Mutating a nanobody against a Colwellia psychrerythraea protein

Our target is the DUF6950 domain-containing protein from Colwellia psychrerythraea: MSLSAVKKIIKDYKDKPFVWGENDCCLFAANTVLALTGKDLAVEFRGKYHTKLGAARALKKHGFTSIEQLLTAKLGQSIAPLTATYGDLALIENHQGELAAGIVFRSSVYCVGPQGLIQLPLSNVIHVWRVN

Here is the starting nanobody, numbered sequentially like the target: EVQLVESGGGLVQAGGSLRLSCAASGFIPSNNRNTWYRQAPGKEREWVAAIDSSGSISYADSVKGRFTISRDNSKNTVYLQMNSLKPEDTAVYYCNVLNLGGLPGTSPYWGQGTQVTVSS

Structure prediction before any mutation:
């Protein structure tokens, strides 16, 4: 996993529109992991929901009550947030205080929200998973 | 439903200290995160400090070393001790509670805010 690969993915997503089930915060994170590792965390979910409520129903349908539970089941135990590095998957609090998912790059977490790709500070991180 | 009430704001000279309180009532999620935000006039809301139910604590770089977040579970209250205050710390300070066991896009519960004004 290289710094330039993560940089390219972030550049490619800079102008992609928000679409539930295709390009949302969770799908951005999963699509990045897929591109970097070949592992598709979202294989059961991509294209299967079209609203926020639909996302929640899809998660529950597959036996998960939270994103944290899903990520732990697929990636194992989270690691210390202070050890976060580029390409890591983070659960983070966004500017509205809402729970979101993103990808660590440099000193930020990149997330897709309704207004497109945004940067959030590492201090907002709740949990981190190494995805390699 | 959770209700949050901030208190402890006021006017203080630069270099001074204030202690903010965020008192919670109602049903508080067991897996949660309490966060302090602040908003100065004409600026976007800024994340300041957080403490979660596991005891994990984090601070924004701009306040690290000057502010201390803590929690008293017996009173369902989170505190923000603010030392070495600067005029740029002037803002309305808001606390929230986020349910970490919730679904994606879970929104926090917010308090009403308390004004902090630091004079030079």
């Amino acid at each position: 996993m290289s710094l330039s690969a993560v940089k390219k993915i972030i550049k490619d997503y800079k102008d992609k529109p928000f679409v539930w089930g295709e390009n949302d915060c969770c799908l951005f994170a999963a699509n990045t992991v897929l591109a970097l590792t070949g592992k598709d965390l979202a294989v059961e979910f991509r294209g299967k929901y079209h609203t926020k409520l639909g996302a929640a129903r899809a998660l529950k349908k597959h036996g998960f009550t939270s994103i944290e539970q899903l990520l732990t089941a697929k990636l194992g135990q989270s690691i210390a947030p202070l050890t976060a590095t580029y390409g890591d998957l983070a659960l983070i609090e966004n500017h509205q205080g809402e729970l979101a998912a993103g990808i660590v790059f440099r000193s930020s977490v990149y997330c897709v929200g309704p207004q497109g790709l945004i940067q959030l500070p590492l201090s907002n991180v709740i949990h981190v998973w190494r995805v390699n | 439903e959770v209700q949050l009430v901030e208190s402890g704001g006021g006017l203080v000279q630069a270099g001074g200290s204030l202690r903010l309180s965020c008192a919670a009532s109602g049903f508080i999620p067991s897996n949660n995160r309490n966060t302090w935000y602040r908003q100065a006039p004409g600026k976007e809301r800024e994340w300041v400090a957080a403490i979660d139910s596991s005891g994990s604590i984090s601070y924004a770089d701009s306040v690290k070393g000057r502010f201390t977040i803590s929690r008293d579970n017996s009173k369902n209250t989170v505190y923000l001790q603010m030392n070495s205050l600067k005029p740029e710390d002037t803002a309305v300070y808001y606390c929230n509670v986020l349910n970490l066991g919730g679904l994606p896009g879970t929104s926090p519960y917010w308090g009403q805010g308390t004004q902090v004004t630091v004079s030079s």

Every structure and every effect of a mutation that we discuss comes from a computer prediction, and none has been measured.

The first step changes the binder's CDR3 with p.Leu98Ile, p.Leu100Gly, p.Gly101Lys and p.Leu103Ile. The variant's predicted affinity falls sharply. In the starting design, binder Leu100 rests against target Ile126, and binder Leu103 against target Ala56 and Leu59. Glycine would give up the first of these hydrophobic contacts, but the variant cannot be placed reliably on the target, and we cannot single out one mutation.

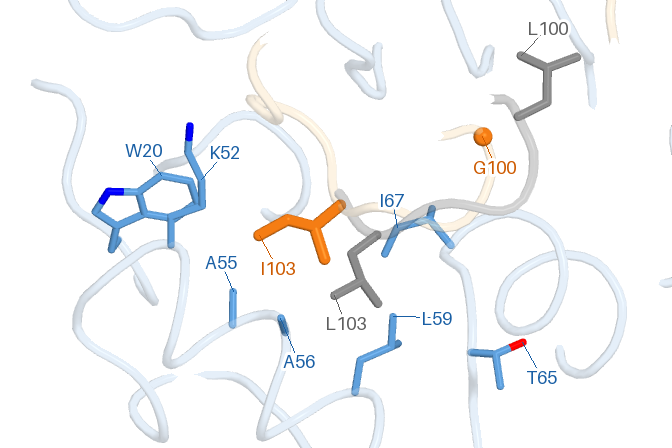
Binder mutations p.Leu103Ile and p.Leu100Gly, with old side chains in gray, new ones in orange, and target residues, including Ala56, Leu59 and Ile67, in blue. The close-ups each come from a single predicted structure, whose polar contacts are dashed; the text goes by what most predictions agree on, which may be fewer bonds.

Following p.Arg33Ser and p.Pro104His, the target is expected to be bound far worse than by the starting design. Binder Arg33, in CDR1, forms a salt bridge with target Glu93 and leans on target Ile126, while binder Pro104 sits against target Leu59 and Ile67. Serine cannot supply that charge, and histidine may fit the nonpolar patch poorly.

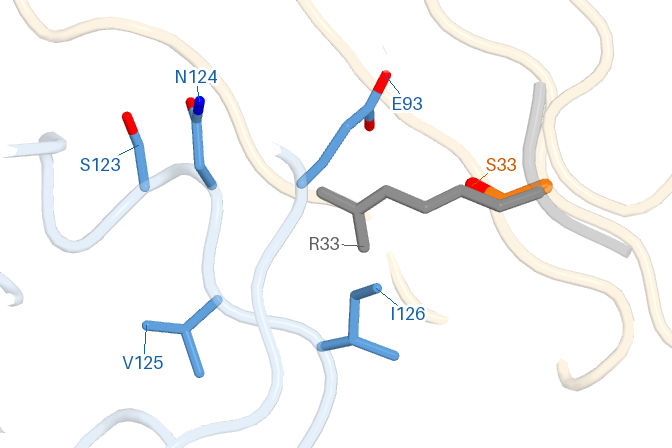
Mutation p.Arg33Ser, laid onto the earlier pose, with target Glu93 and Ile126.

Our calculations indicate that the next step, p.Pro108Met, disfavors complex formation. Binder Pro108, late in CDR3, lies against target Gly97 and Glu98. We have no dependable placement for methionine, but a long, flexible side chain plausibly loses both the ring's compact fit and its restraint on the loop.

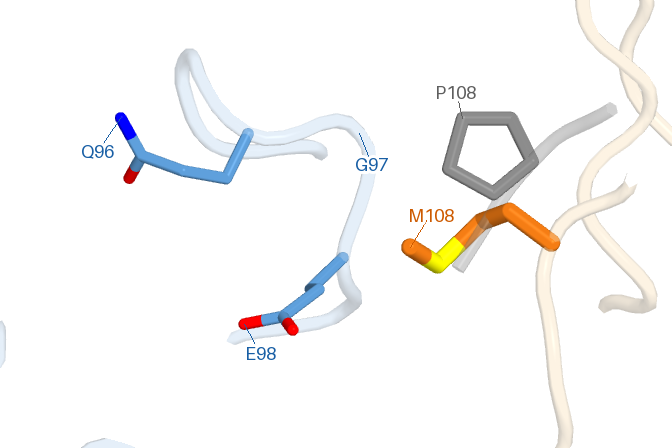
Mutation p.Pro108Met beside target Gln96, Gly97 and Glu98.

Now take the mutant with p.Arg33Tyr and p.Leu98Asn; predicted binding is greatly diminished. Tyrosine is large, but lacks the positive charge that pairs with target Glu93. Asparagine also puts a polar group where binder Leu98 brushes target Glu93, Gly97 and Leu99. Either change could contribute.

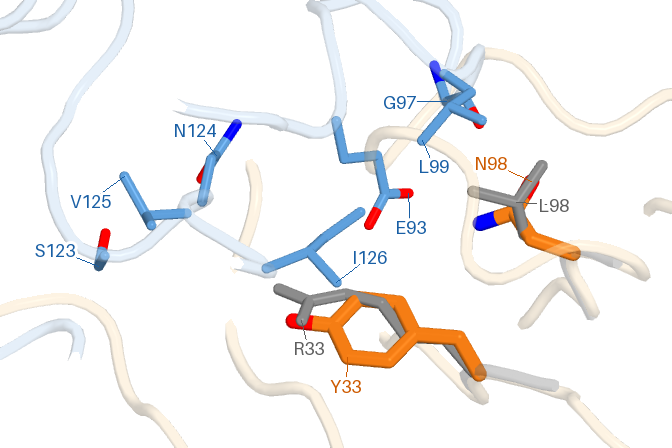
Mutations p.Arg33Tyr and p.Leu98Asn on the earlier pose, with target Glu93, Leu99 and Ile126.

The p.Ser58Ala variant's predicted affinity is roughly maintained. Binder Ser58, in CDR2, makes a hydrogen bond to the backbone of target Ser123. Alanine has no hydroxyl and only grazes that residue, so the bond seems to add little in this setting. With no clear gain, we keep the starting design.

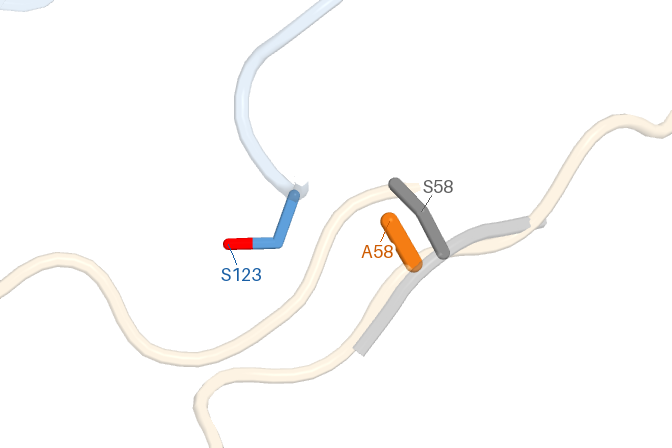
Mutation p.Ser58Ala next to target Ser123.

After p.Leu103Pro and p.Pro104Arg, the target is predicted to be bound much less well than by the best design so far. The original binder pair covers target Ala56, Leu59 and Ile67. Arginine would bring a charge to this nonpolar surface, and shifting the proline could reshape the loop, though the new arrangement is uncertain.

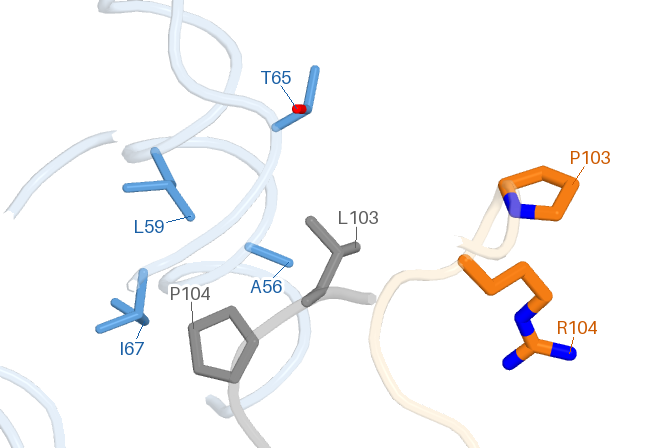
Mutations p.Leu103Pro and p.Pro104Arg on the earlier pose, with target Ala56, Leu59 and Ile67.

The next step combines p.Tyr59Trp, p.Leu98Ala, p.Gly101Thr and p.Gly102Met, and our calculations indicate that it strongly disfavors the complex. All four original binder residues make only glancing contacts: Tyr59 with target Ser123, Leu98 around target Glu93, and the glycines with target Thr65 and Ser66. Those contacts do not explain so large a loss. Perhaps CDR3 needs its glycines to turn.

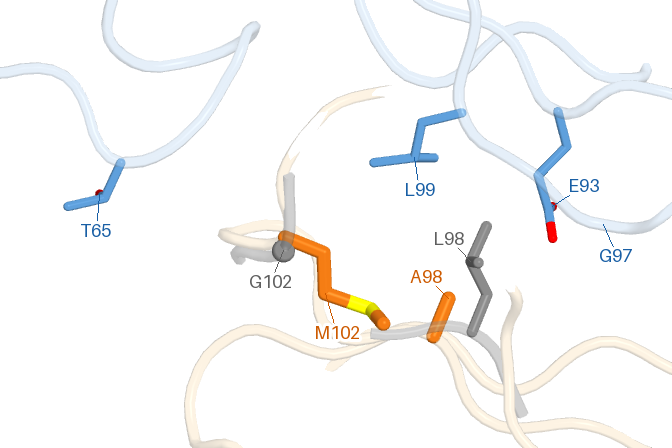
Mutations p.Gly102Met and p.Leu98Ala with target Thr65, Glu93, Gly97 and Leu99.

In the mutant carrying p.Leu98Tyr and p.Leu100Ser, modelled binding is severely diminished. Small, polar serine is probably a poor substitute for binder Leu100 against target Ile126. Tyrosine may also crowd the space near target Glu93 and Leu99, which binder Leu98 only just reaches.

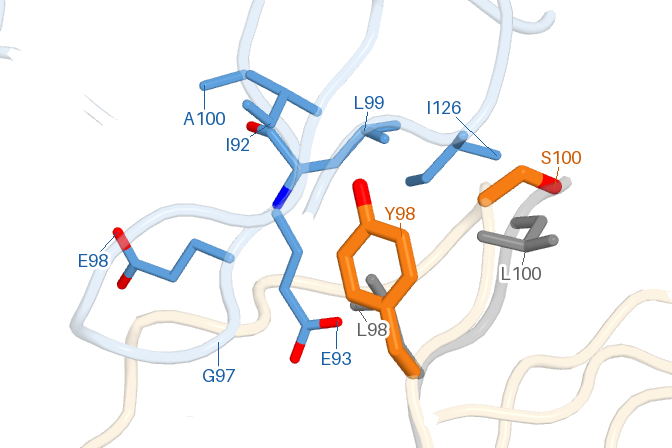
Mutations p.Leu98Tyr and p.Leu100Ser on the earlier pose, with target Glu93, Leu99 and Ile126.

The p.Arg33Pro variant's computed affinity drops steeply. Here binder Arg33 changes alone, so we can assign the loss to this position. Proline cannot form the salt bridge to target Glu93 and is unlikely to reach target Ile126, although it may also distort the CDR1 backbone.

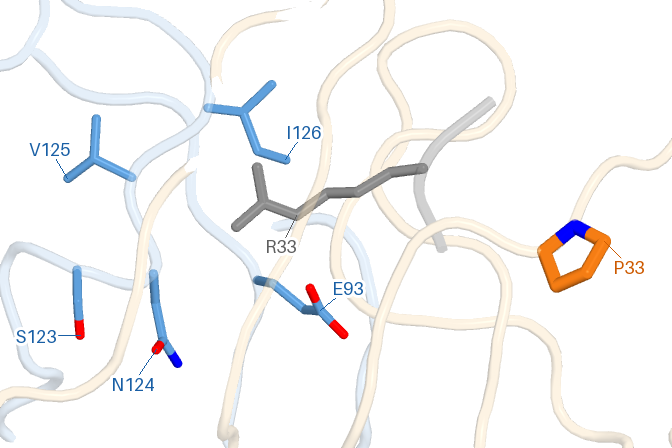
Mutation p.Arg33Pro on the earlier pose, with target Glu93 and Ile126.

Following p.Leu98Glu and p.Ser107Tyr, the target is expected to be bound far more weakly. Binder Ser107 donates a hydrogen bond to target Glu98, and tyrosine would carry its hydroxyl much farther out. The new glutamate would meanwhile lie near target Glu93, where like charges may repel.

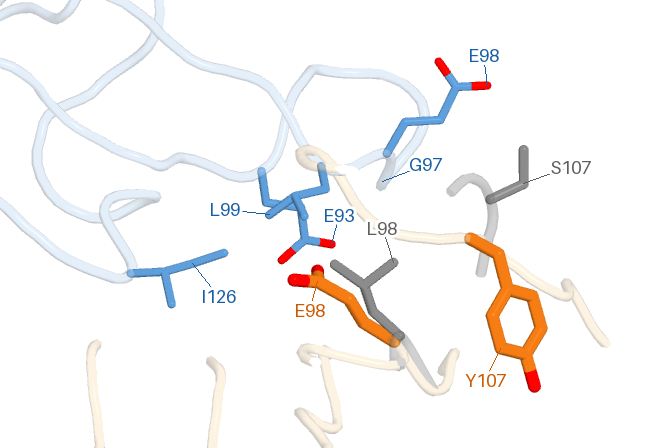
Mutations p.Ser107Tyr and p.Leu98Glu on the earlier pose, with target Glu93 and Glu98.

Our calculations indicate that p.Arg33Leu with p.Thr106Ile heavily disfavors complex formation. Binder Thr106 bonds to target Leu99 backbone to backbone, which isoleucine could in principle still do. Leucine, however, cannot pair with target Glu93. That missing charge is common to all the Arg33 replacements we have seen, making it a likely cause.

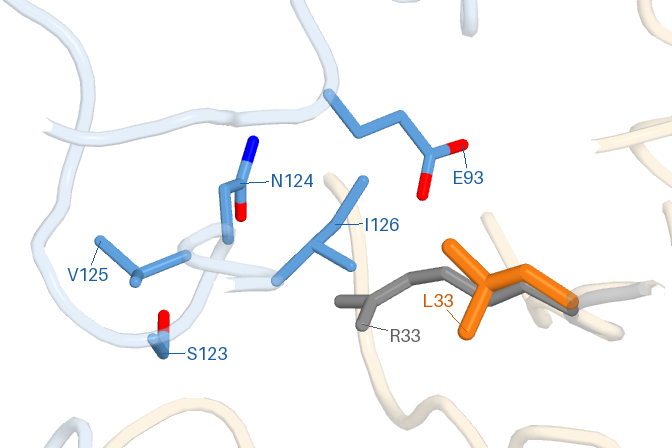
Mutation p.Arg33Leu on the earlier pose, with target Glu93 and Ile126.

Consider the mutant with p.Ser54Gly, p.Ser58Ala, p.Tyr59Glu and p.Leu103Pro; predicted binding is enhanced, and all four mutations are carried forward. In the binder's CDR2, position 54 has no lasting contact before or after, Ala58 trades a hydrogen bond for packing against target Ser123, and Glu59 skims that residue as tyrosine does. Binder Pro103 only grazes target Ala56 and Thr65, giving up leucine's firmer contacts.

Elsewhere, binder Leu100 gains contact with target Leu99, while binder Gly105, Thr106 and Ser107 lose their hydrogen bonds to target Lys52, Leu99 and Glu98. These contacts do not readily explain the gain. Since Pro103 is tolerated here, though, suspicion for its earlier pairing shifts toward p.Pro104Arg.

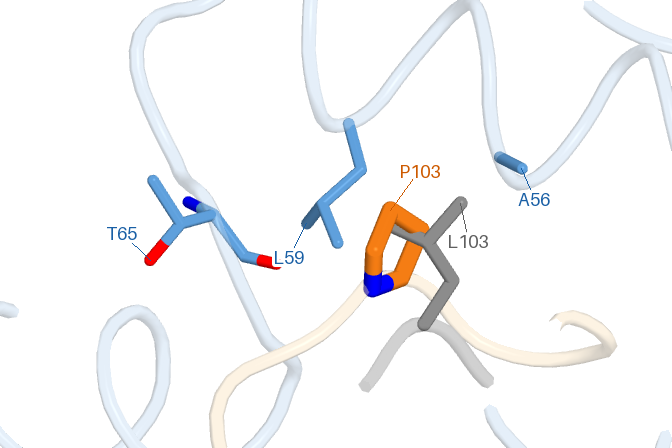
Mutation p.Leu103Pro with target Ala56, Leu59 and Thr65.

On this new background come p.Asn31Gly and p.Asn96Glu, and the variant's predicted affinity decreases greatly. Binder Asn31 makes a hydrogen bond to target Glu68, which glycine has no side chain to replace. Binder Asn96 lies at the edge of target Glu93 and Gly97, so we may again be seeing repulsion between two glutamates.

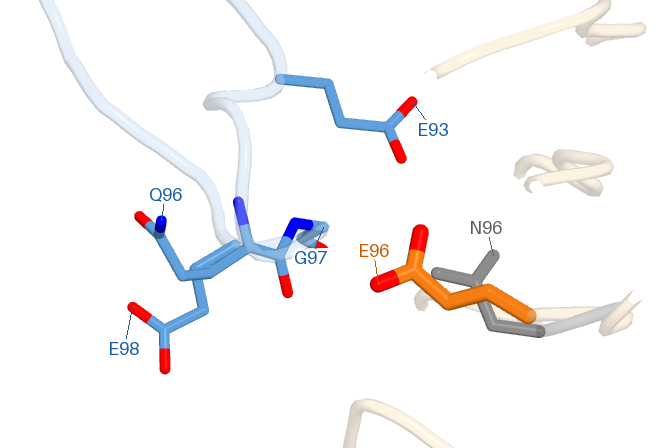
Mutation p.Asn96Glu on the earlier pose, with target Glu93, Gly97 and Glu98.

After p.Ala58Leu and p.Gly105Glu, the target is predicted to be bound far worse than by the best design so far. Binder Ala58 already sits against target Ser123, so leucine may be too large. Binder Gly105 lightly touches target Lys52, and although glutamate might seem a good partner for lysine, the loop may need glycine's flexibility. We cannot separate these possibilities.

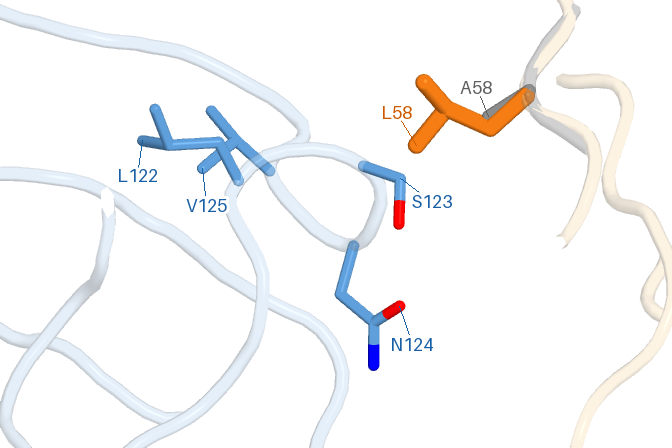
Mutation p.Ala58Leu on the earlier pose, with target Ser123 and Asn124.

Our calculations indicate that p.Pro108Tyr strongly disfavors the complex. Binder Pro108 rests on target Gly97, and the tyrosine variant has no trustworthy placement. Together with methionine, this suggests that a compact ring suits this stretch of target backbone better than a bulky side chain.

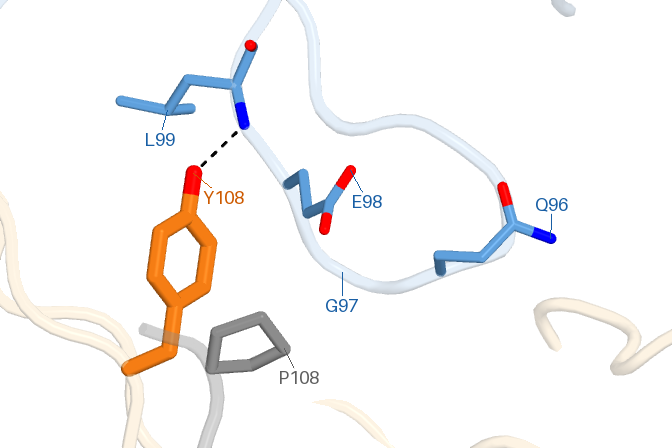
Mutation p.Pro108Tyr beside target Gln96, Gly97, Glu98 and Leu99.

Next is the mutant p.Ala58Ser; modelled binding is enhanced, and it becomes the best design so far. Where alanine only presses against target Ser123, serine restores the hydrogen bond to its backbone. That bond probably accounts for the gain, but the two residues perform about equally in the starting design, so its value appears to depend on the surrounding sequence.

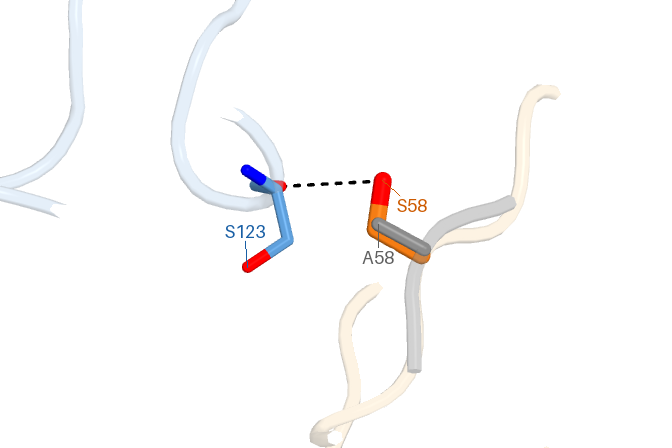
Mutation p.Ala58Ser next to target Ser123.

With p.Leu100Ile and p.Pro103Thr, the variant's predicted affinity increases, and we keep both. Binder Ile100 holds on to target Ile126 but lets go of target Leu99. Binder Thr103 reaches target Ala56 and Leu59, where proline covers only Ala56.

Around them, binder Gly102 gains a backbone hydrogen bond with target Ile67, binder Pro104 meets target Cys26, and binder Arg33 bonds to the backbone of target Ser123. Binder Tyr37 loses its hydrogen bond and packing with target Gly97. Releasing proline's constraint may let CDR3 settle more closely, but neither mutation is tested alone.

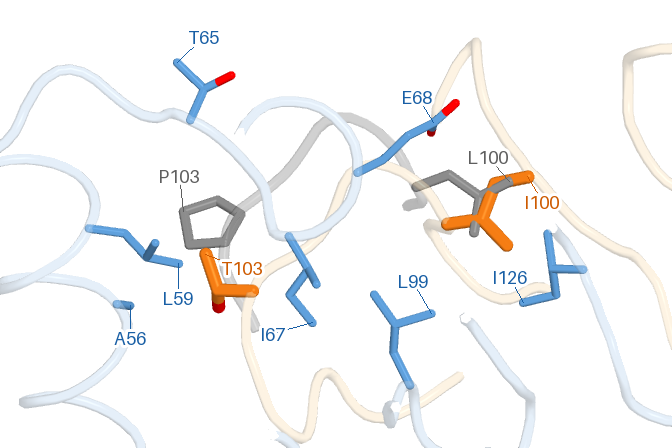
Mutations p.Leu100Ile and p.Pro103Thr with target Ala56, Leu59, Ile67 and Ile126.

That gives us the best design overall, predicted to bind far better than the start, with a confidently modelled interface. It carries p.Ser54Gly, p.Tyr59Glu, p.Leu100Ile and p.Leu103Thr: EVQLVESGGGLVQAGGSLRLSCAASGFIPSNNRNTWYRQAPGKEREWVAAIDSGGSISEADSVKGRFTISRDNSKNTVYLQMNSLKPEDTAVYYCNVLNIGGTPGTSPYWGQGTQVTVSS

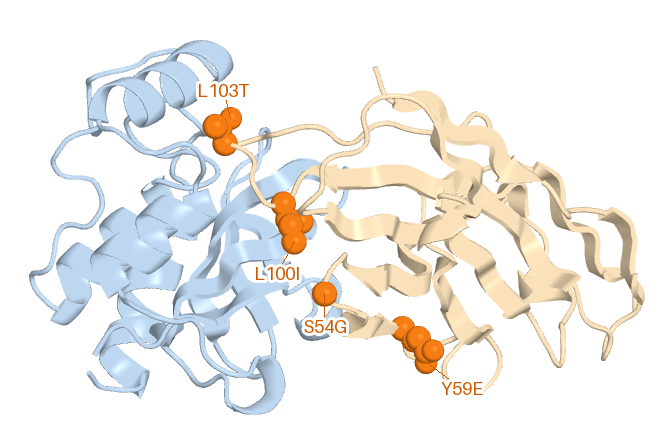
The final complex, with the target in pale blue, the binder in pale orange, and side chains that differ from the start as orange spheres.

So what does this target want? The predictions favor a positive charge and hydrogen bond donors around target Glu93, supplied by binder Arg33, Thr35 and Tyr37. They favor aliphatic residues at binder positions 98 and 100, against target Leu99 and Ile126. Near target Ser123 they favor a small residue at binder position 58, ideally serine, alongside the framework's Trp47, which is never varied.

Along CDR3, the favored design covers the target's Ala56, Leu59 and Ile67 patch with binder Thr103 and Pro104, position 103 appearing the more adaptable. It keeps binder Gly102, Gly105 and Thr106 for backbone hydrogen bonds, Ser107 for target Lys52 and Glu98, and Pro108 against target Gly97. The predictions argue against losing binder Arg33 or enlarging Pro108. More tentatively, because those mutations come in groups, they discourage acidic residues near target Glu93, very small residues at binder position 100, and bulky replacements for binder Pro104 or the CDR3 glycines.